# Nanobody variants against a bacterial DUF4031 domain-containing protein

Target sequence: MKPLNRKPRLTYYCDKNRHLVCTPYSRENLDKMADRLGIGRHWFHKHHYDIPARRIGEIMNKCTIVSSKDIVRIIRNEYE

Starting nanobody (numbered sequentially, as is the target): EVQLVESGGGLVQAGGSLRLSCVASGITISGRTLAWYRQPPGNERDWVATIVKDVGVYADSVKGRFTVSRDNAKNTLYLQMNSLEPEDTATYYCWDMKLNIWGQGTLVTVSS

The predicted pose of the binder on its target:
């Protein structure tokens, strides 16, 4: 048996264009982030989720707000 | 008593500019998430812009033309509207996320 199961730590990031990603970056982790935030799969677009307009404040307050260049770096696993 | 009071609406020709104000009382707007919504005549209320941690986020239809900002000293949220189009005609509302309260609205009419 593996050790006791703990949720992996995800860090949420967003930019001013309502793009939402996380680290460690993977499709599986993006979907886990979406589940934890209550965001439906239809908000997923290629490499990120979009934040619903009515939930911008709620969700962006749970994120580190970064530049769009940083979002690209996260998608490429090049962000520290 | 917490209140949001919008002002600055009026009649403007297409291509013109207006600045809307939302003066808050009973709360300090610094650091709060606030938004602008609008309701075109005969239509549902649409999101326009939100300010969160002093970052402005905009609906696609207004991006590049509208700017949301706040002046903490005046406890006032602003919406600067440039390059106005007839489709921007609506009653504009200020909204506070934390308390889920709305102002009374200010009417903007853009003539062609």
């Amino acid at each position: 048996m593996k050790p006791l199961n703990r949720k992996p730590r995800l860090t949420y990031y967003c930019d001013k264009n309502r793009h939402l990603v996380c680290t460690p970056y993977s499709r599986e982790n993006l979907d886990k982030m979406a589940d934890r935030l209550g965001i439906g799969r239809h908000w997923f677009h290629k490499h990120h989720y979009d934040i619903p307009a009515r939930r911008i404040g709620e969700i962006m307050n749970k994120c580190t707000i970064v530049s769009s260049k940083d979002i690209v770096r996260i998608i490429r696993n090049e962000y520290e | 008593e917490v209140q949001l009071v919008e002002s600055g609406g009026g009649l403007v020709q297409a291509g013109g500019s207006l600045r809307l104000s939302c003066v808050a009382s009973g709360i300090t707007i610094s650091g709060r998430t606030l938004a602008w919504y609008r309701q075109p005549p005969g239509n549902e209320r649409d999101w326009v812009a939100t300010i969160v941690k002093d970052v402005g986020v905009y609906a696609d239809s207004v991006k590049g033309r509208f700017t949301v900002s706040r002046d903490n000293a005046k406890n006032t949220l602003y919406l600067q509207m440039n390059s106005l189009e007839p489709e921007d005609t609506a009653t504009y509302y200020c909204w506070d996320m934390k308390l889920n309260i709305w102002g009374q609205g200010t009417l903007v009419t853009v003539s062609s």

All structures and outcomes here were computed by a prediction model, and none was measured in an assay.

1. The first variant was p.Arg32Asn/p.Thr33Gly, in the binder's CDR1. Arg32 had no steady target contact, while Thr33 lay against target Gly57 and hydrogen-bonded to target Asn61. Engineered into the starting design, the pair tightened predicted binding, and this variant became the incumbent. Asn32 now met Asn61, Gly33 only grazed Gly57, and binder Met97 gained contact with target Glu58. Smaller side chains may have let the loop settle against the target helix, though neither mutation was tested alone.

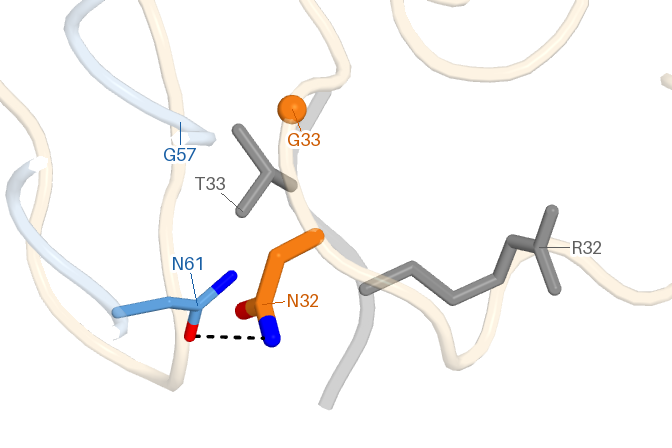
The p.Arg32Asn/p.Thr33Gly mutations near target Gly57 and Asn61, with old side chains in gray, new ones in orange and target residues in blue. Throughout, dashed lines are the polar contacts of just the one model drawn; the discussion ignores those that don't recur across predictions.

2. The p.Asn32Asp mutation replaced the amide resting on target Asn61 with a carboxylate. The predicted outcome relative to the incumbent was a gain, and Asp32 was carried forward. The contact with Asn61 persisted, and no new partner explained the improvement. A negative charge of nearly the same shape may have suited this lysine- and arginine-rich target.

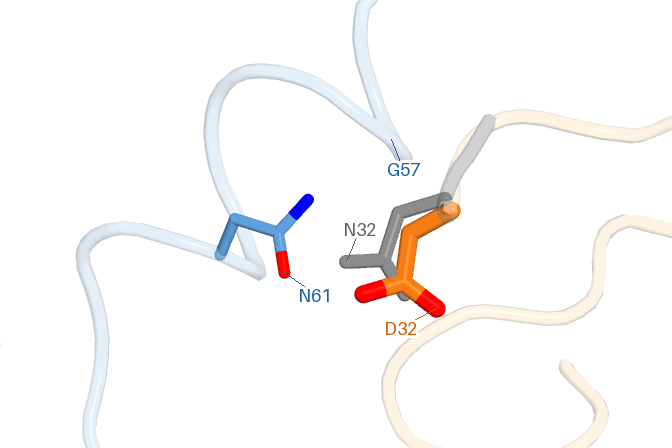
The p.Asn32Asp mutation with target Gly57 and Asn61.

3. In p.Gly33Gln/p.Gly56Arg, long side chains replaced a CDR1 glycine that brushed target Gly57 and a CDR2 glycine that brushed target Lys16. The variant was predicted to bind far more loosely than the incumbent. The model could not place it reliably on the target. Gln33 may have crowded the helix, or Arg56 may have been repelled by Lys16.

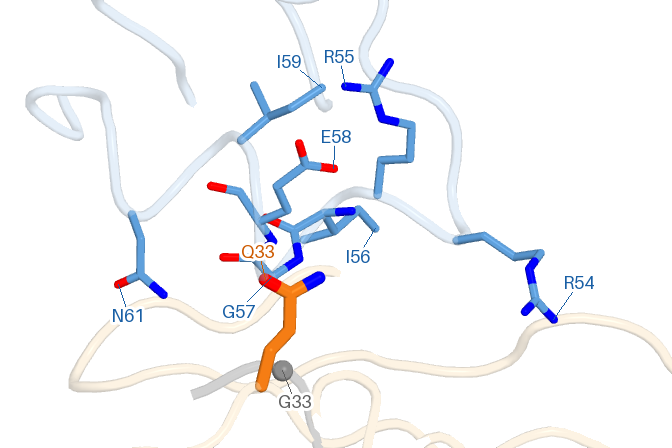
The p.Gly33Gln mutation, overlaid on the earlier pose, beside target Arg54 through Ile59 and Asn61.

4. The p.Val57Ile mutation enlarged a CDR2 residue that sat against target Arg18, Ile56 and Met60. Calculations indicated that it was roughly neutral toward complex formation, so the incumbent kept Val57. Isoleucine retained those contacts and also reached target Lys16. The patch apparently had room for a slightly larger branched hydrocarbon but did not reward it.

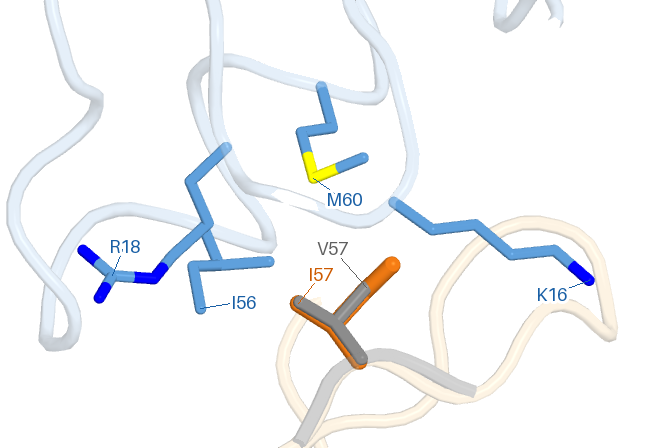
The p.Val57Ile mutation among target Lys16, Arg18, Ile56 and Met60.

5. The p.Trp95Asp/p.Asn100Asp variant altered CDR3, where Trp95 lay against target Arg54 and Asn100 just reached it. With the incumbent as the baseline, predicted affinity fell sharply. No dependable complex emerged. Although acids might seem natural partners for arginine, aspartate lacks the broad aromatic face of tryptophan, which may have supported both Arg54 and the binder's own loop. The two effects were not separated.

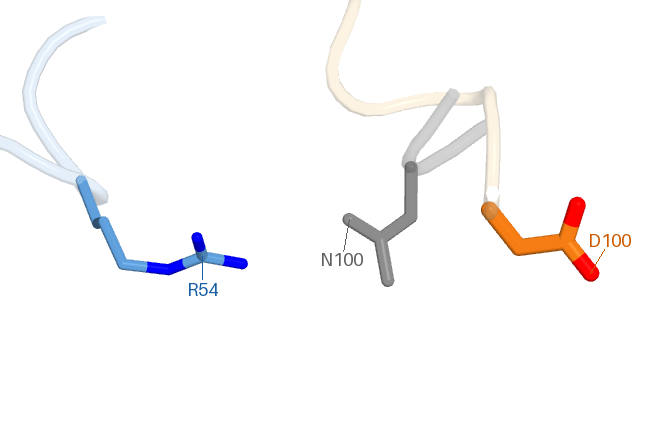
The p.Asn100Asp mutation, overlaid on the earlier pose, near target Arg54.

6. Next, p.Val57Thr/p.Trp95Arg changed the valine touching target Arg18, Ile56 and Met60 and the tryptophan touching target Arg54. Built into the incumbent, these mutations greatly loosened predicted binding. The docking became uncertain. Threonine would have brought a hydroxyl into a largely nonpolar contact, and Arg95 would have faced another positive charge, so either could have been responsible.

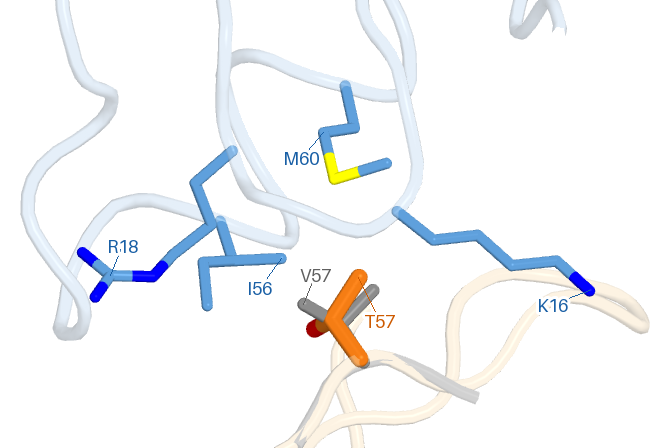
The p.Val57Thr mutation, overlaid on the earlier pose, with target Lys16, Arg18, Ile56 and Met60.

7. In p.Asp32Ala/p.Val57Phe, the aspartate on target Asn61 was shortened, and the valine on target Arg18, Ile56 and Met60 became aromatic. The computed result was a large loss against the incumbent. Ala32 kept only a faint contact with Asn61, and binder Lys53 lost a hydrogen bond to that residue's backbone. Phe57 kept the valine's partners and added target Lys16. The ring may have nudged CDR2 out of position, although losing the carboxylate could also explain the result.

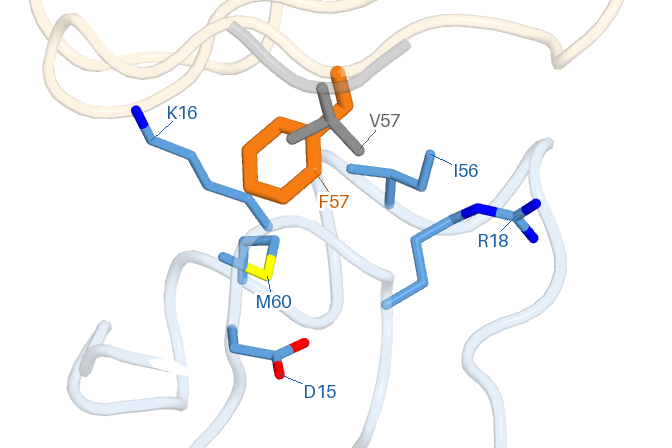
The p.Val57Phe mutation with target Asp15, Lys16, Arg18, Ile56 and Met60.

8. The p.Asp54Gly/p.Met97Glu variant changed a CDR2 aspartate with no steady target contact and a CDR3 methionine lying on target Gly57 and Glu58. It was predicted to bind more tightly and became the new incumbent. Gly54 made no steady contact either. Glu97 lay against target Arg55 and Gly57 and hydrogen-bonded to the backbone of Ile56, Gly57 and Glu58. The first turn of a helix exposes backbone NH groups, and a carboxylate capping them plausibly outweighed the nearby like charge of Glu58. A contribution from Gly54 through loop shape could not be excluded.

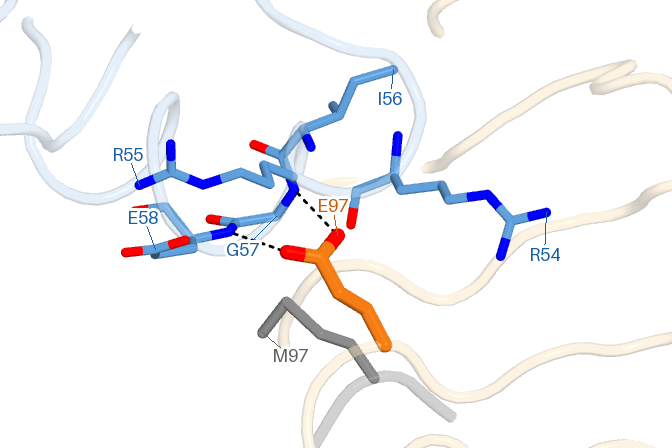
The p.Met97Glu mutation beside target Arg54 through Glu58.

9. In p.Gly33Leu/p.Lys53His, binder Gly33 had grazed target Gly57, while Lys53 in CDR2 had lain along target Asn61 and Ile65 and hydrogen-bonded to the backbone of Cys63. Calculations indicated that the pair strongly disfavored complex formation. No trustworthy arrangement was found. Leucine may have been too bulky so near the helix, and histidine may have been too short to reach Cys63.

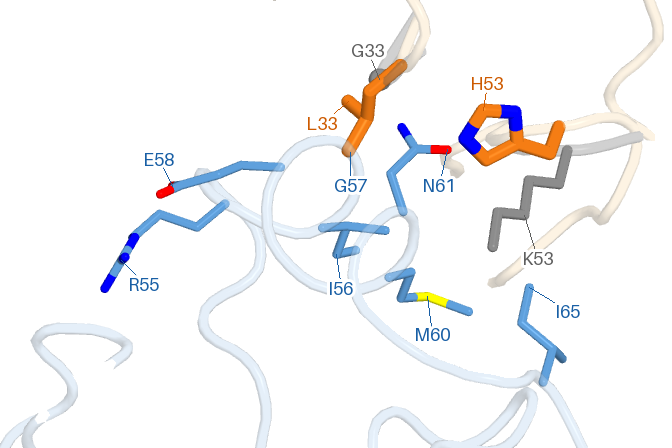
The p.Gly33Leu/p.Lys53His mutations, overlaid on the earlier pose, near target Gly57, Met60, Asn61 and Ile65.

10. The p.Thr50Glu/p.Val57Tyr variant changed CDR2 residues that both touched target Ile56, with Val57 also meeting Arg18 and Met60. Predicted affinity dropped far below the incumbent's. The model could not settle on a binding mode. A charge against isoleucine would likely be costly, and tyrosine, like the earlier phenylalanine, may have been oversized.

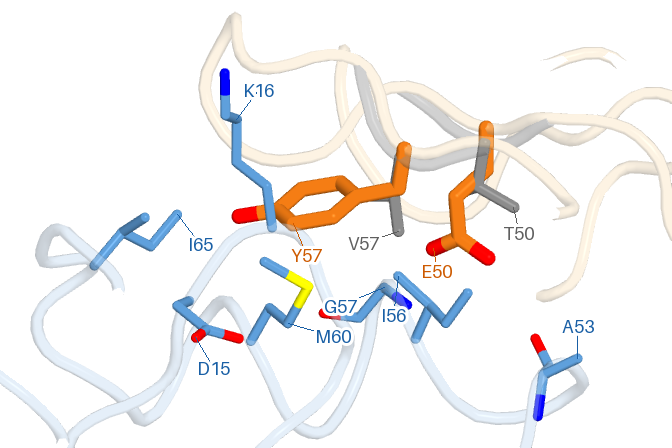
The p.Thr50Glu/p.Val57Tyr mutations, overlaid on the earlier pose, near target Lys16, Ala53, Ile56 and Met60.

11. With p.Asp32Arg/p.Lys53Thr, both binder residues contacting target Asn61 were replaced, including the lysine that also reached Cys63 and Ile65. In the incumbent background, the mutations weakened modelled binding severely. The binder's position was left unresolved. Reversing the charge at 32 and shortening the reach at 53 were both plausible causes.

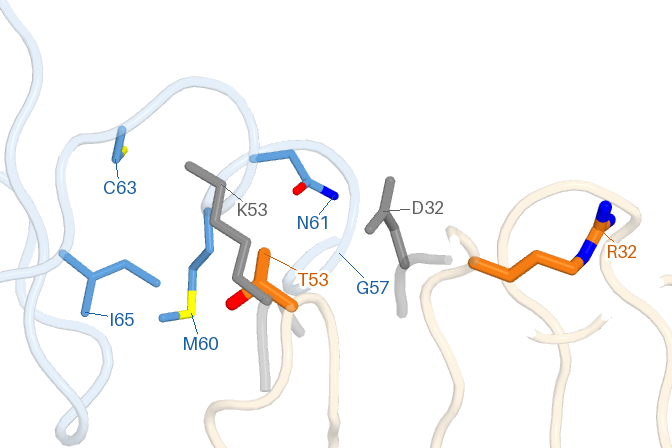
The p.Asp32Arg/p.Lys53Thr mutations, overlaid on the earlier pose, near target Asn61, Cys63 and Ile65.

12. The p.Gly33Thr/p.Glu97Lys variant restored the original threonine opposite target Gly57 and replaced the glutamate bonded to the backbone of target Ile56 through Glu58. Compared with the incumbent, the predicted outcome was a heavy loss. Thr33 found no steady contact, Lys97 lay against target Arg54 without those backbone bonds, and binder Val55 lost touch with target Lys16. Lysine cannot accept hydrogen bonds through its charged amine, which fitted the capping explanation, although Thr33 may have shared the blame.

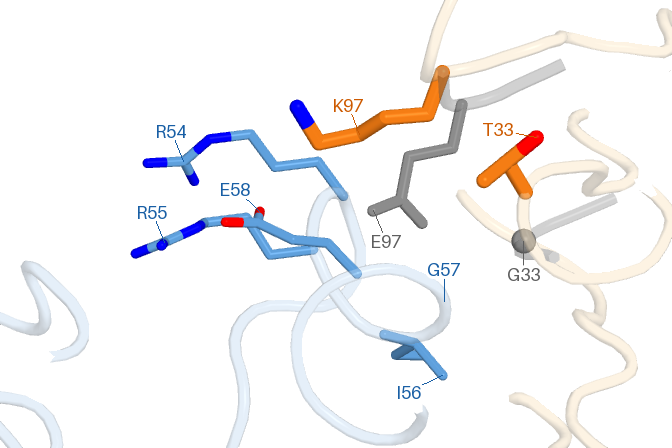
The p.Gly33Thr/p.Glu97Lys mutations beside target Arg54 through Glu58.

13. In p.Asp32His/p.Lys53Ser, histidine replaced the acid on target Asn61, and serine replaced the lysine spanning target Asn61, Cys63 and Ile65. This binder was expected to be much weaker than the incumbent. Its placement was unreliable. Serine probably could not span the same distance, and histidine removed the negative charge. Every replacement of Lys53 so far had been shorter, but each came with another mutation.

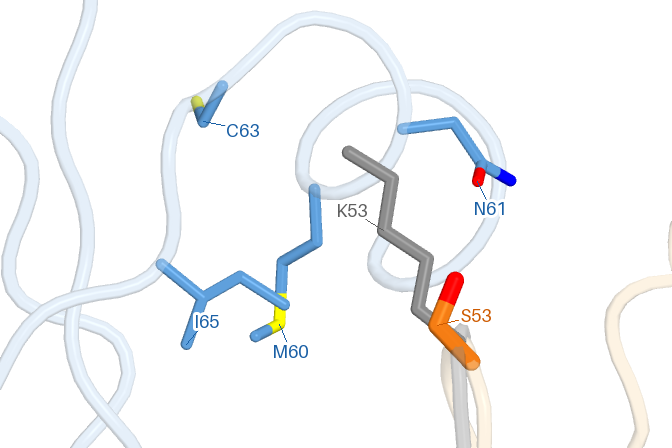
The p.Lys53Ser mutation, overlaid on the earlier pose, with target Met60, Asn61, Cys63 and Ile65.

14. The p.Gly56His mutation added a ring at a CDR2 position that only skimmed target Lys16. Calculations indicated that it strongly disfavored the complex. No well-defined docking remained, and so slight an original contact did not explain this. Glycine may have allowed a backbone turn that other residues adopt poorly, which would also fit the variant carrying Arg56.

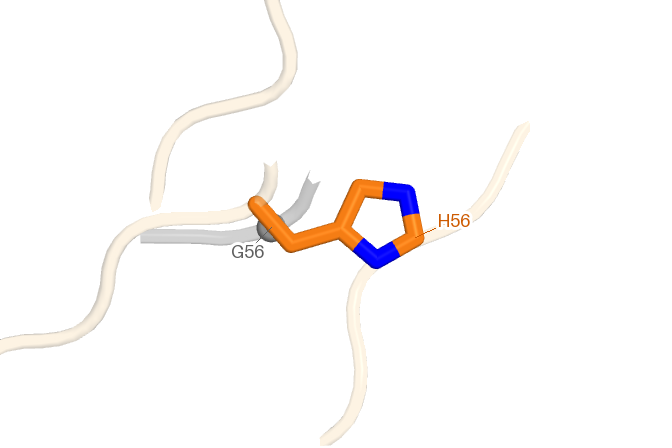
The p.Gly56His mutation, overlaid on the earlier pose, with no target residue close enough to be drawn.

15. The p.Val52Leu mutation lengthened a CDR2 side chain nestled against target Gly57 and Met60. Relative to the incumbent, it lowered predicted affinity substantially. The complex could no longer be modelled with confidence. Since both residues are hydrophobic, shape was the likely cause: valine branches close to the backbone, whereas leucine would project farther toward the helix.

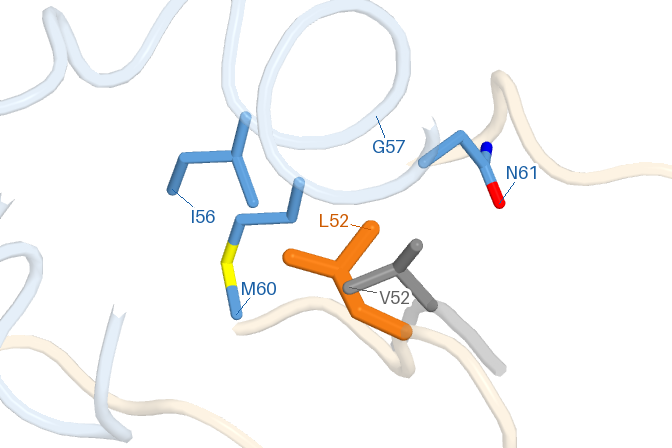
The p.Val52Leu mutation, overlaid on the earlier pose, facing target Ile56, Gly57, Met60 and Asn61.

16. The p.Thr50Phe/p.Val52Thr variant changed the threonine on target Ile56 and the valine on target Gly57 and Met60. Introduced into the incumbent, the pair loosened predicted binding by a wide margin. The model gave no credible placement. Phenylalanine may have overfilled the space by Ile56, while Thr52 kept valine's shape but would have set a polar group against methionine.

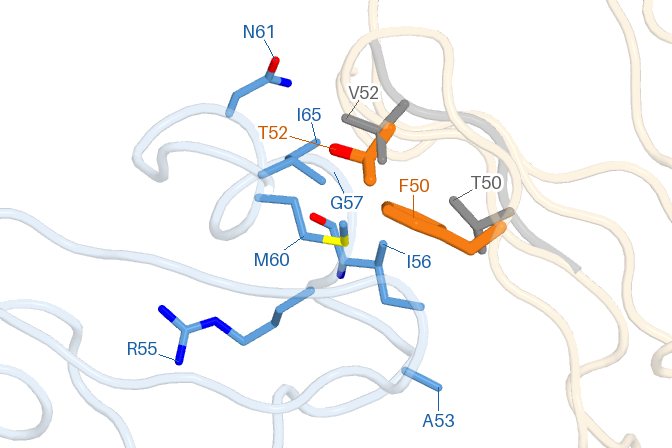
The p.Thr50Phe/p.Val52Thr mutations, overlaid on the earlier pose, near target Ala53, Ile56, Gly57 and Met60.

17. In p.Val52Leu/p.Glu97Thr, leucine again replaced the valine on target Gly57 and Met60, and threonine replaced the glutamate at the start of the target helix. The predicted result was a large loss against the incumbent. The binding geometry was uncertain. Because Leu52 alone had done as much, the variant said little about Thr97 beyond its failure to compensate.

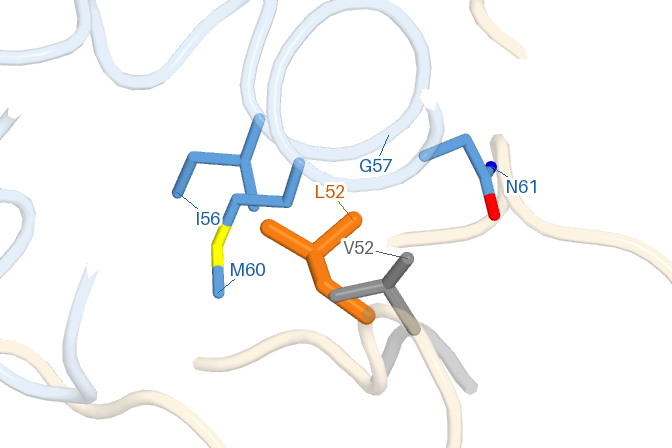
The p.Val52Leu mutation, overlaid on the earlier pose, with target Ile56, Gly57, Met60 and Asn61.

18. The p.Asp32Arg mutation, on its own, returned the binder position touching target Asn61 to its starting residue. The variant was predicted to be a far looser binder than the incumbent. No stable placement emerged, so this mutation could have accounted for the loss in variant 11 by itself. The series at 32 suggested a preference for a short, polar, ideally acidic side chain. The starting design had docked with Arg32, however, so the severity probably depended on the other mutations present.

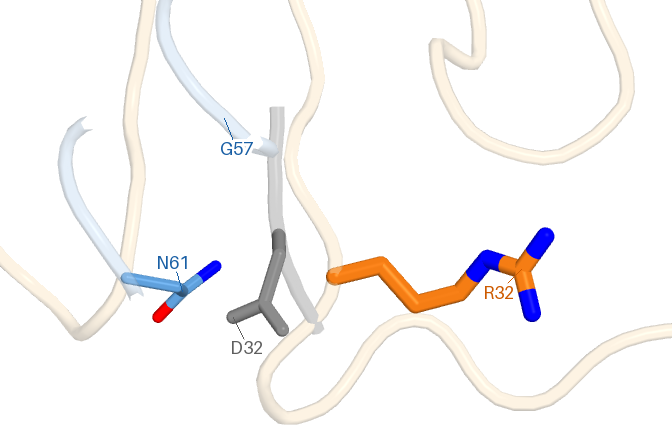
The p.Asp32Arg mutation, overlaid on the earlier pose, near target Gly57 and Asn61.

The best design overall was variant 8, which differed from the start by p.Arg32Asp/p.Thr33Gly/p.Asp54Gly/p.Met97Glu. It had a confidently modelled interface and was predicted to bind far better than the starting nanobody.

Final sequence: EVQLVESGGGLVQAGGSLRLSCVASGITISGDGLAWYRQPPGNERDWVATIVKGVGVYADSVKGRFTVSRDNAKNTLYLQMNSLEPEDTATYYCWDEKLNIWGQGTLVTVSS

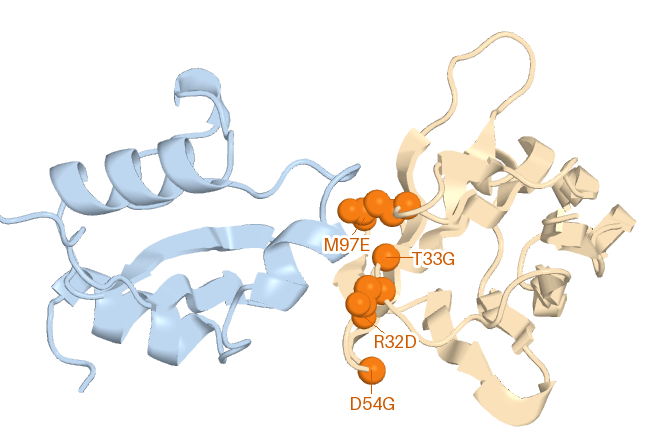
The whole final complex, with the target in pale blue, the binder in pale orange and side chains that differ from the start as orange spheres.

The predictions favored a binder fitted closely to the target helix from Ile56 to Asn61, with polar contacts at both ends. At its start, binder Glu97 accepted backbone hydrogen bonds and Trp95 lay against target Arg54. At its far end, binder Asp32 met target Asn61, and the long Lys53 reached Ile65 and the Cys63 backbone. Between them, compact binder side chains covered target Ile56 and Met60: Thr50, Val52, and valine or isoleucine at 57. Binder Val55 touched target Lys16. In the framework, which was never varied, Trp47 lay on target Arg18, Ala53 and Ile56, and Lys63 hydrogen-bonded to target Asn17.

The predictions also favored glycine at binder positions 33 and 56. The clearest changes to avoid, each tested alone, were Arg32, Leu52 and His56. Paired mutations argued less directly against larger residues at 33, aromatic rings at 50 or 57, added polarity at 50, 52 or 57, shorter residues at 53, loss of Trp95 and a positive charge at 97.